Designing a minibinder against a Xanthobacter oxidoreductase

The target is an NAD(P)-dependent oxidoreductase from Xanthobacter, possibly just one domain of it. Its binding site spans helices, strands and loops, with hydrophobic side chains alongside charged ones. The binder has 63 residues and forms two helices joined by a loop.

Target sequence: MIIENTRITIHKSNICLVGQGTIGSLTRTLIALGAHVHVAARNPVQRAAAYAAGAESAPLEALPELLPRMDIVIGSVPLQILGEDLLRLLPAHALLVDVAAPPGTIDRDAAAALGLKSIWARGMGSRAPVTVGRSQWSGISRRIAEIRNDRSGS

Starting binder: SPSPEEIIEEYQELKDEMVEAFQEILEEAEENGGLSEDEFEELLIAFIEEFLEVVQAFRELLN

Predicted complex (target, then binder):
């Protein structure tokens, strides 16, 4: 495996989860990979649970202060909390992922109008073919390695 | 070496490709009955890890 040849790559990355955290293992895994995970939630019990898992937690009112630093924002509440006024605070490179049931957490029309990329990933059921997904992921990984080679000047 | 503008364009292009690839995976999954929560989490984590590697690489290039 090549993990030792790459730095811990999500170190210094900021990920904001909006809502009560729909997948507890996702939060723990991202923290274990070195990301700074921020959970913005209305429910103080959920904020305490996020803190206990190792995330930073904050009320929803803190979103304007959090969003300008985020690399990824994941919405998990089926209520459009992230409208145009909040979305415009995101850096241009940010990625939006919505895992909530309809209507989702993210106003997708507003995100598109602002030029932000968003994914609505709410599919559930059996499983996708692993072979197809790994093929596409291999292409992306090669592209990343190519960029790194150009930087090293080889 | 590439200019800052070229580096930003490379980043945007690669981001678009990664998002499109992930969306295709999710669309195929939905056509095949969807994903379990465990399967979705595994794909999402893999995508997040790859995306953040791209962000990190571009931060280093623009430094």
């Amino acid at each position: 495996m090549i993990i030792e040849n790459t730095r811990i790559t999500i170190h210094k990355s900021n990920i904001c989860l909006v809502g009560q955290g729909t997948i507890g293992s996702l939060t723990r895994t991202l923290i274990a990979l070195g990301a700074h995970v921020h959970v913005a939630a209305r429910n103080p019990v959920q904020r305490a649970a996020a803190y206990a898992a190792g995330a930073e937690s904050a009320p929803l009112e803190a979103l304007p202060e959090l969003l300008p630093r985020m690399d990824i924002v994941i919405g998990s509440v089926p209520l459009q909390i992230l409208g145009e006024d909040l979305l415009r605070l995101l850096p241009a490179h940010a990625l939006l992922v919505d895992v909530a049931a309809p209507p989702g957490t993210i106003d997708r029309d507003a995100a598109a109008a602002l030029g932000l990329k968003s994914i609505w990933a709410r599919g559930m059921g059996s499983r996708a073919p692993v072979t197809v997904g790994r093929s596409q992921w291999s292409g992306i990984s090669r592209r990343i390695a190519e960029i790194r080679n150009d930087r090293s000047g080889s | 070496s590439p200019s800052p503008e070229e580096i930003i364009e490379e980043y945007q292009e690669l981001k678009d490709e990664m998002v499109e690839a992930f969306q295709e995976i999710l669309e195929e999954a939905e056509e095949n009955g969807g994903l379990s929560e465990d399967e979705f989490e595994e794909l999402l984590i893999a995508f997040i890890e790859e995306f953040l590697e791209v962000v990190q690489a571009f931060r280093e290039l623009l430094n």

All complexes here are computer models, so every structure and outcome is predicted rather than measured. Mutations are always in the binder, and each variant is made from the running best and compared with it.

1. What happens with G33E+E50P+L61I, spread over both helices? The variant ranks worse and is dropped. Pro50 touches target Ile144 as Glu50 does, Glu33 only grazes a target loop, and position 61 stays clear of the interface. Binder Tyr11 loses target His93. Proline may strain the second helix, but no mutation is tested alone.

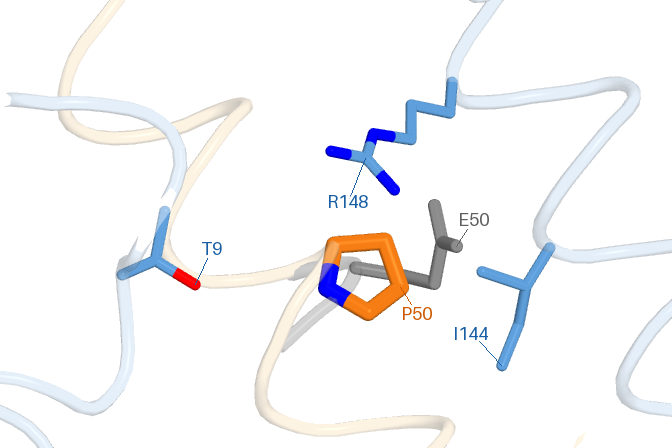
E50P near target Thr9, Ile144 and Arg148, with the old binder laid onto the new pose, the old side chain gray, the new one orange and target residues blue. Throughout, dashed lines are the polar contacts of just the one model drawn; the discussion ignores those that don't recur across predictions.

2. How does E37K, a charge reversal early in the second helix, fare? Predicted binding is greatly reduced, and the starting design stays. Binder Glu37 has no stable target contact, yet with lysine the complex cannot be placed reliably. The contacts do not explain why.

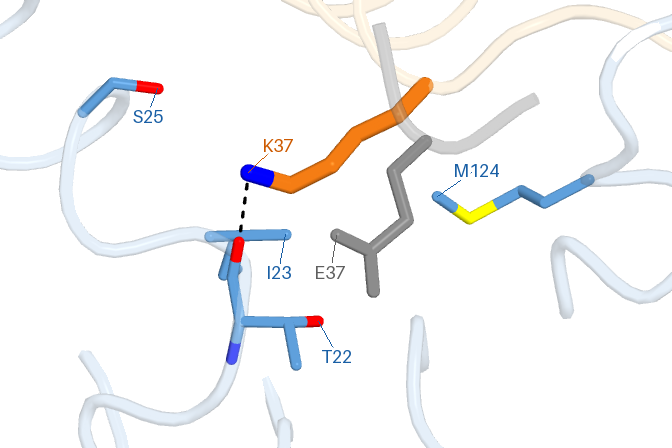
E37K with target Thr22, Ile23, Ser25 and Met124.

3. What about E53R, a charge reversal farther along that helix? It is predicted to bind far better and becomes the running best. Glu53's salt bridge with target Arg148 goes, while Arg53 lies against target Ile8 and hydrogen-bonds to its backbone. Binder Glu17 also pairs with target Arg143. Arginine's reach and hydrogen-bond donors plausibly suit the exposed loop backbone.

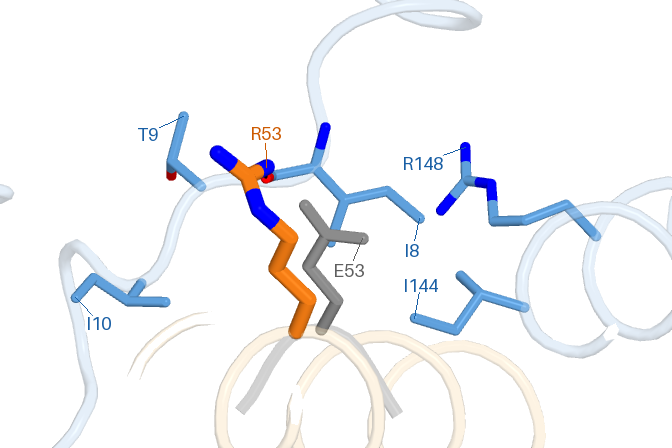
E53R with target Ile8, Thr9 and Arg148.

4. How does Q12D+D16S+F51Y, across both helices, compare? It comes out ahead in the prediction, and all three mutations are kept. Asp12 takes over the salt bridge to target Lys117 from position 16, where serine now hydrogen-bonds to that lysine. Tyr51 keeps phenylalanine's contact with target Leu95, trades Ile72 for Lys117, and hydrogen-bonds to the His93 backbone. These polar partners look complementary, though the credit cannot be divided.

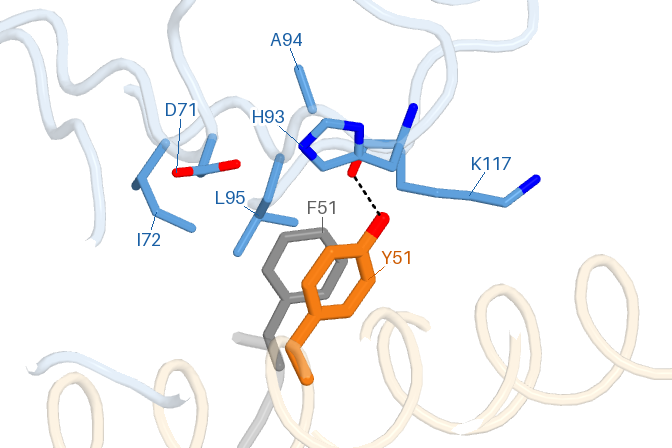
F51Y with target Ile72, His93, Leu95 and Lys117.

5. What does L35Q+L44F+Q56V do to the loop and second helix? This variant is expected to be a weaker binder and is set aside. Phe44 adds target Leu26 and Ile74 to its Val97 contact, but Val56 loses glutamine's contact with target Ile8. Position 35 only brushes the target either way. A larger hydrophobic footprint at 44 does not carry this combination.

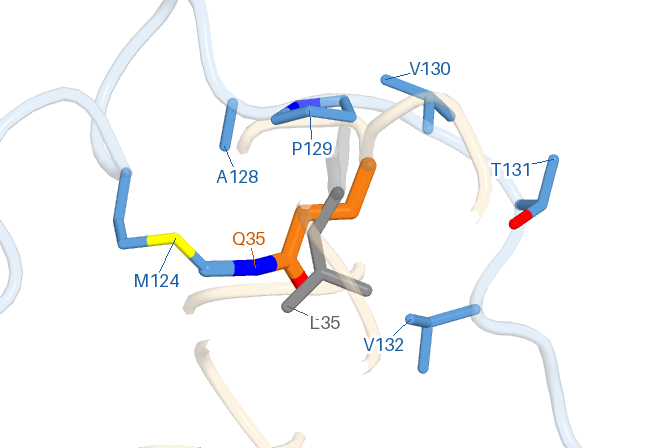
L35Q near target Met124, Val130 and Val132, with the old binder laid onto the new pose.

6. Where does E17Q+Q23W+E49S, involving both helices, land? It ranks far worse and is discarded. Gln17 touches target Ile147 but gives up the Arg143 salt bridge. Trp23 rests against target Ile119 and Trp120 without glutamine's hydrogen bond to the Trp120 backbone, and Ser49 loses the hydrogen bond to target Thr9. The binder also moves, perhaps because these polar links help position it.

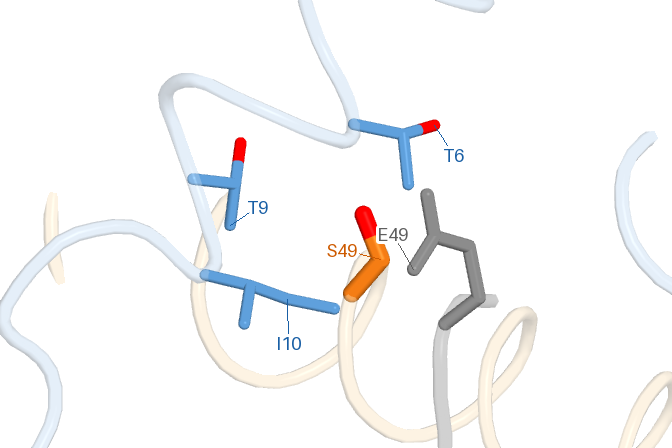
E49S with target Thr6, Thr9 and Ile10.

7. What follows from L26M in the first helix? Predicted binding is reduced, so leucine stays. Met26 settles against target Ala121, which leucine only skims, while binder Ile7 loses target Arg151. Methionine's flexibility may carry a cost, but the contacts give no clear explanation.

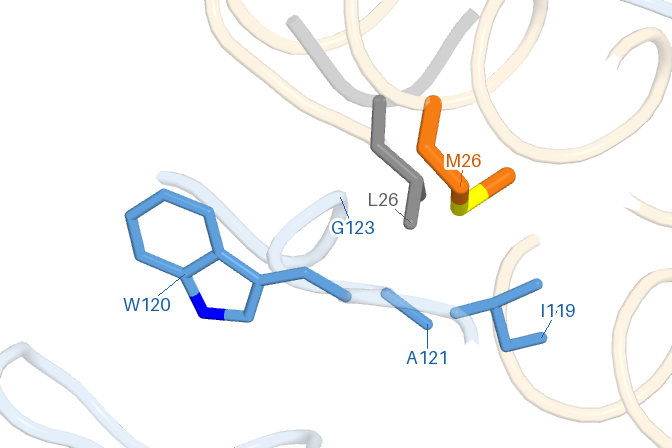
L26M with target Ile119, Trp120 and Ala121.

8. How does G34S+L35E+Q56P, in the loop and second helix, perform? It falls far behind in the prediction and is dropped. Ser34 loses glycine's backbone hydrogen bond with target Ala128, Glu35 meets target Met124, and Pro56 lets go of target Ile8. The binder changes position. Removing a flexible loop glycine and putting proline in a helix could each distort it.

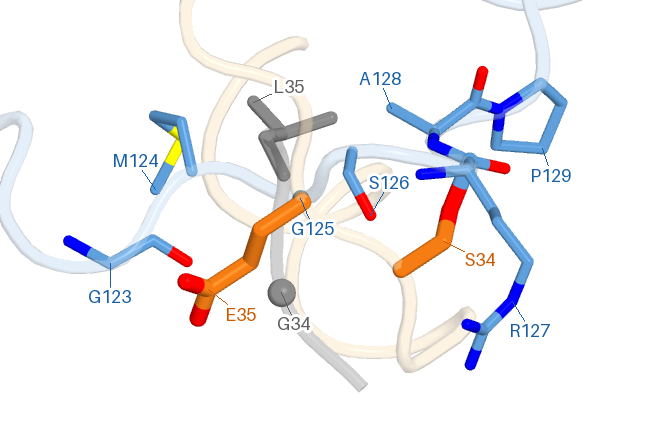
G34S+L35E with target Met124, Arg127 and Ala128.

9. What is the effect of E60D, near the binder's C-terminus? Predicted binding is essentially unchanged, and the running best stands. Glu60 only grazes target Thr6 and Arg148, and the shorter aspartate has no lasting contact. Although the binder sits differently, this peripheral side chain seems to matter little.

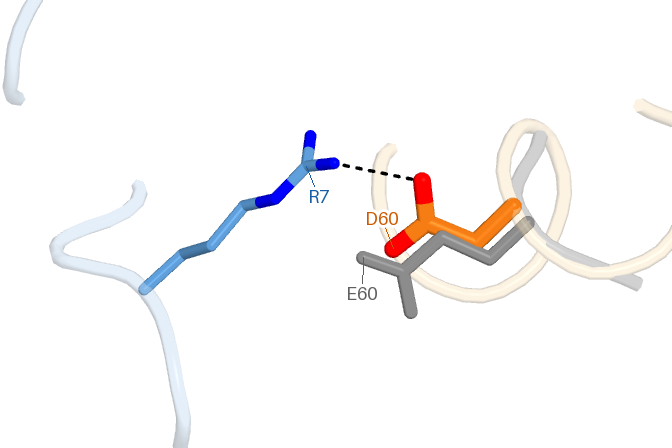
E60D near target Arg7, with the old binder laid onto the new pose.

10. What comes of Y51D in the second helix? It is predicted to bind far worse, and tyrosine is retained. Tyr51 lies against target Leu95 and Lys117 and bonds to the His93 backbone, whereas aspartate yields no trustworthy placement of the binder. A small charged group probably cannot replace a ring beside hydrophobic Leu95, even with a lysine nearby.

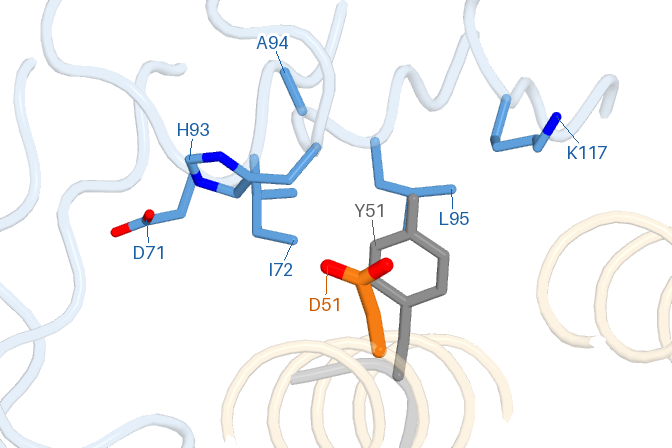
Y51D near target His93, Leu95 and Lys117, with the variant laid onto the earlier design's pose.

11. And E49H, on the same helix? The variant ranks worse and is not kept. His49 hydrogen-bonds to target Thr9, as glutamate does, and also to the target's Asn5 backbone. Across the interface, however, binder Val19 loses target Ile119 and binder Gln23 no longer rests against target Trp120. The local gain may come at the first helix's expense.

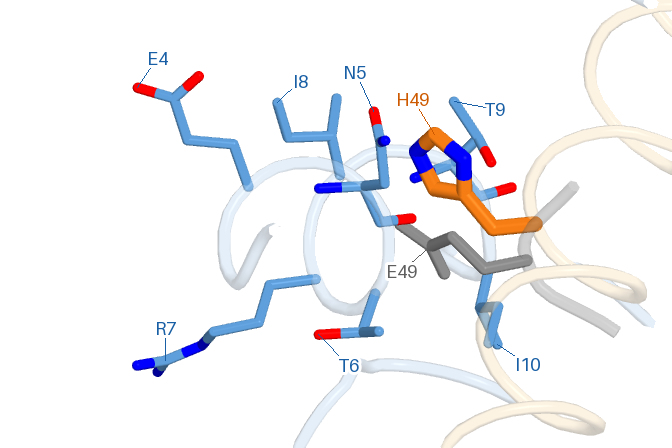
E49H with target Asn5, Thr9 and Ile10.

12. How does G33Y, at the end of the first helix, turn out? Predicted binding is improved, making this the running best. Glycine's backbone hydrogen bond to target Ser126 gives way to a ring lying against target Val132 and Gln136. The binder repositions: its Glu28 replaces Glu17 as partner to target Arg143, and its Leu35 forms a backbone bond with target Arg127. The ring likely helps by covering surface that glycine cannot reach.

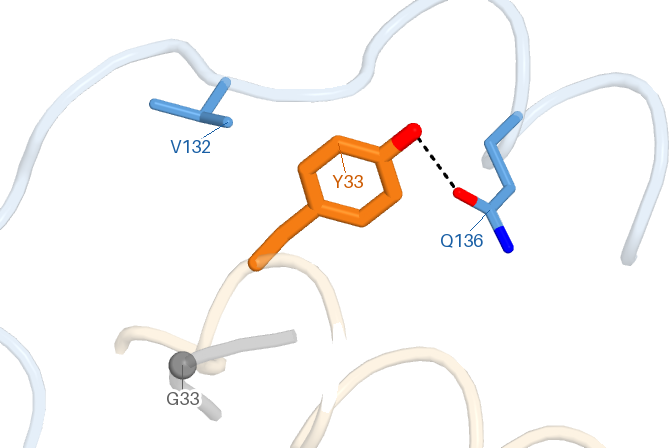
G33Y with target Val132 and Gln136, with the old binder laid onto the new pose.

13. What does Q23E bring to the first helix? It is expected to be a weaker binder, so glutamine remains. Glu23 still hydrogen-bonds to the target's Trp120 backbone but leans on Ile119 instead of Trp120, and binder Glu28 loses target Arg143. A neutral amide may suit this hydrophobic strand better than a charge does.

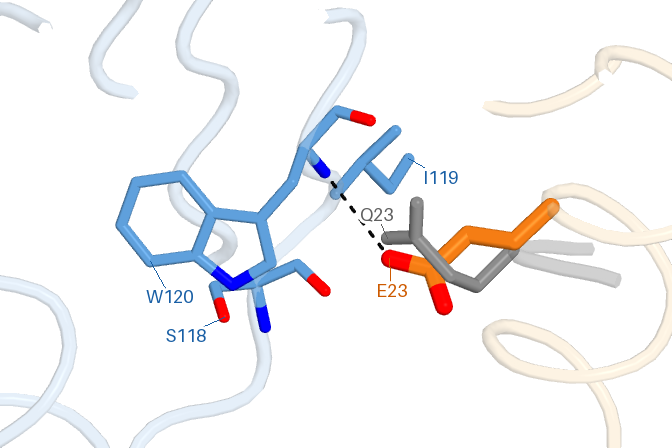
Q23E with target Ser118, Ile119 and Trp120.

14. What happens with L52Y in the second helix? Predicted binding is sharply reduced, and the mutation is dropped. Leu52 nestles among target Thr9, Ile10 and Ile72. Tyrosine keeps the first two but exchanges Ile72 for polar Ser13 and Asp71, and binder Glu49 loses its hydrogen bond to the target's Ile10 backbone. The ring is probably too bulky.

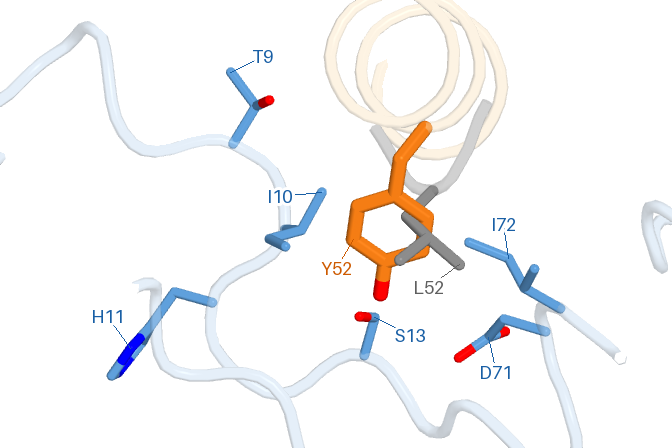
L52Y with target Thr9, Ile10, Ser13, Asp71 and Ile72.

15. How does the smaller L52V compare? It ranks worse, and leucine stays. Val52 touches only target Ser13, losing all three of leucine's partners, and the same hydrogen bond from binder Glu49 disappears. Together with the tyrosine result, this suggests a pocket sized for leucine.

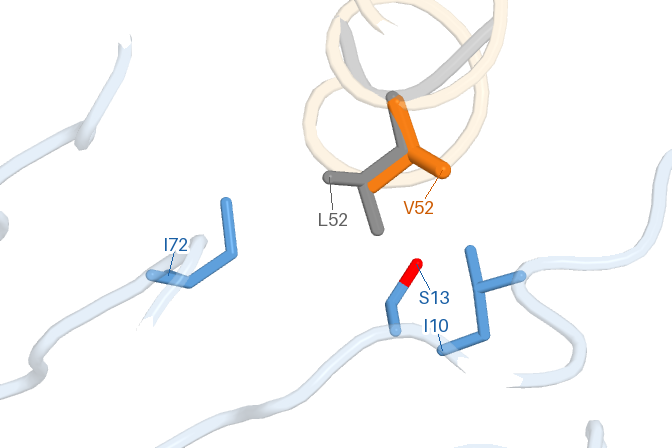
L52V with target Ile10, Ser13 and Ile72, with the old binder laid onto the new pose.

16. What about E30S+E39Y+Y51F, across both helices? It comes out far behind in the prediction and is discarded. Ser30 keeps target Met124 and gains a hydrogen bond to Arg127. Tyr39 abandons the Arg127 salt bridge and Trp137 contact for target Thr131 and Val132. Phe51 still meets target Leu95 and Lys117 but cannot bond to the His93 backbone, and the binder moves. The lost polar links may matter, but no single mutation can be blamed.

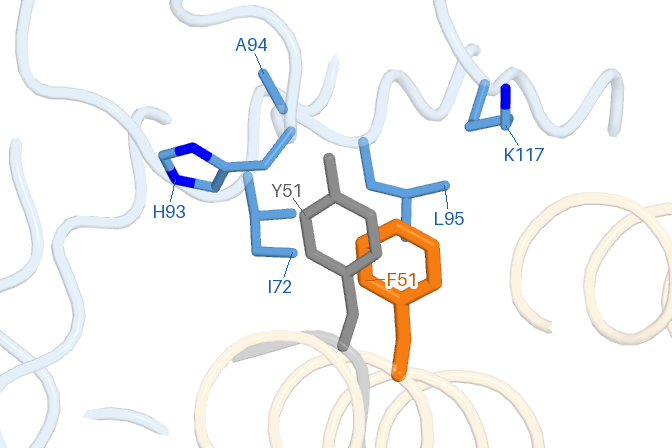
Y51F with target His93, Leu95 and Lys117.

The overall best is variant 12, carrying Q12D+D16S+G33Y+F51Y+E53R. It is predicted to bind far better than the start, with a confidently modeled interface.

Final binder: SPSPEEIIEEYDELKSEMVEAFQEILEEAEENYGLSEDEFEELLIAFIEEYLRVVQAFRELLN

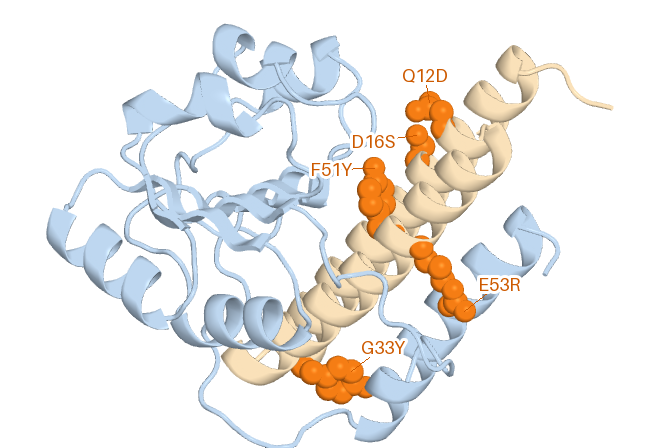
The final complex, with the target pale blue, the binder pale orange and side chains that differ from the start as orange spheres.

The predictions favor a hydrophobic core, with binder Phe22, Phe40, Leu44, Phe47 and Ile48 covering target Ile72, Leu95, Val97, Val99 and Ile119. Beside it, they favor leucine at 52 against target Ile10 and Ile72, and an aromatic ring at 51, where tyrosine also reaches the target's His93 backbone. Tyrosine at 33 extends the interface to target Val132 and Gln136.

Around this core, the preferred model pairs binder Asp12 and Ser16 with target Lys117, and binder Glu28, Glu39 and Glu50 with target Arg143, Arg127 and Arg148, respectively. Neutral glutamine is favored at 23 and glutamate at 49. Arginine at 53 brings a large predicted gain, although its Ile8 contact is absent from the final model.

The predictions argue against lysine at 37, aspartate at 51, methionine at 26, and a bulkier or smaller residue at 52. Helix prolines also look unfavorable, though they appear only in combinations. Added contacts at one position can still leave predicted binding weaker, so each mutation needs judging across the whole interface.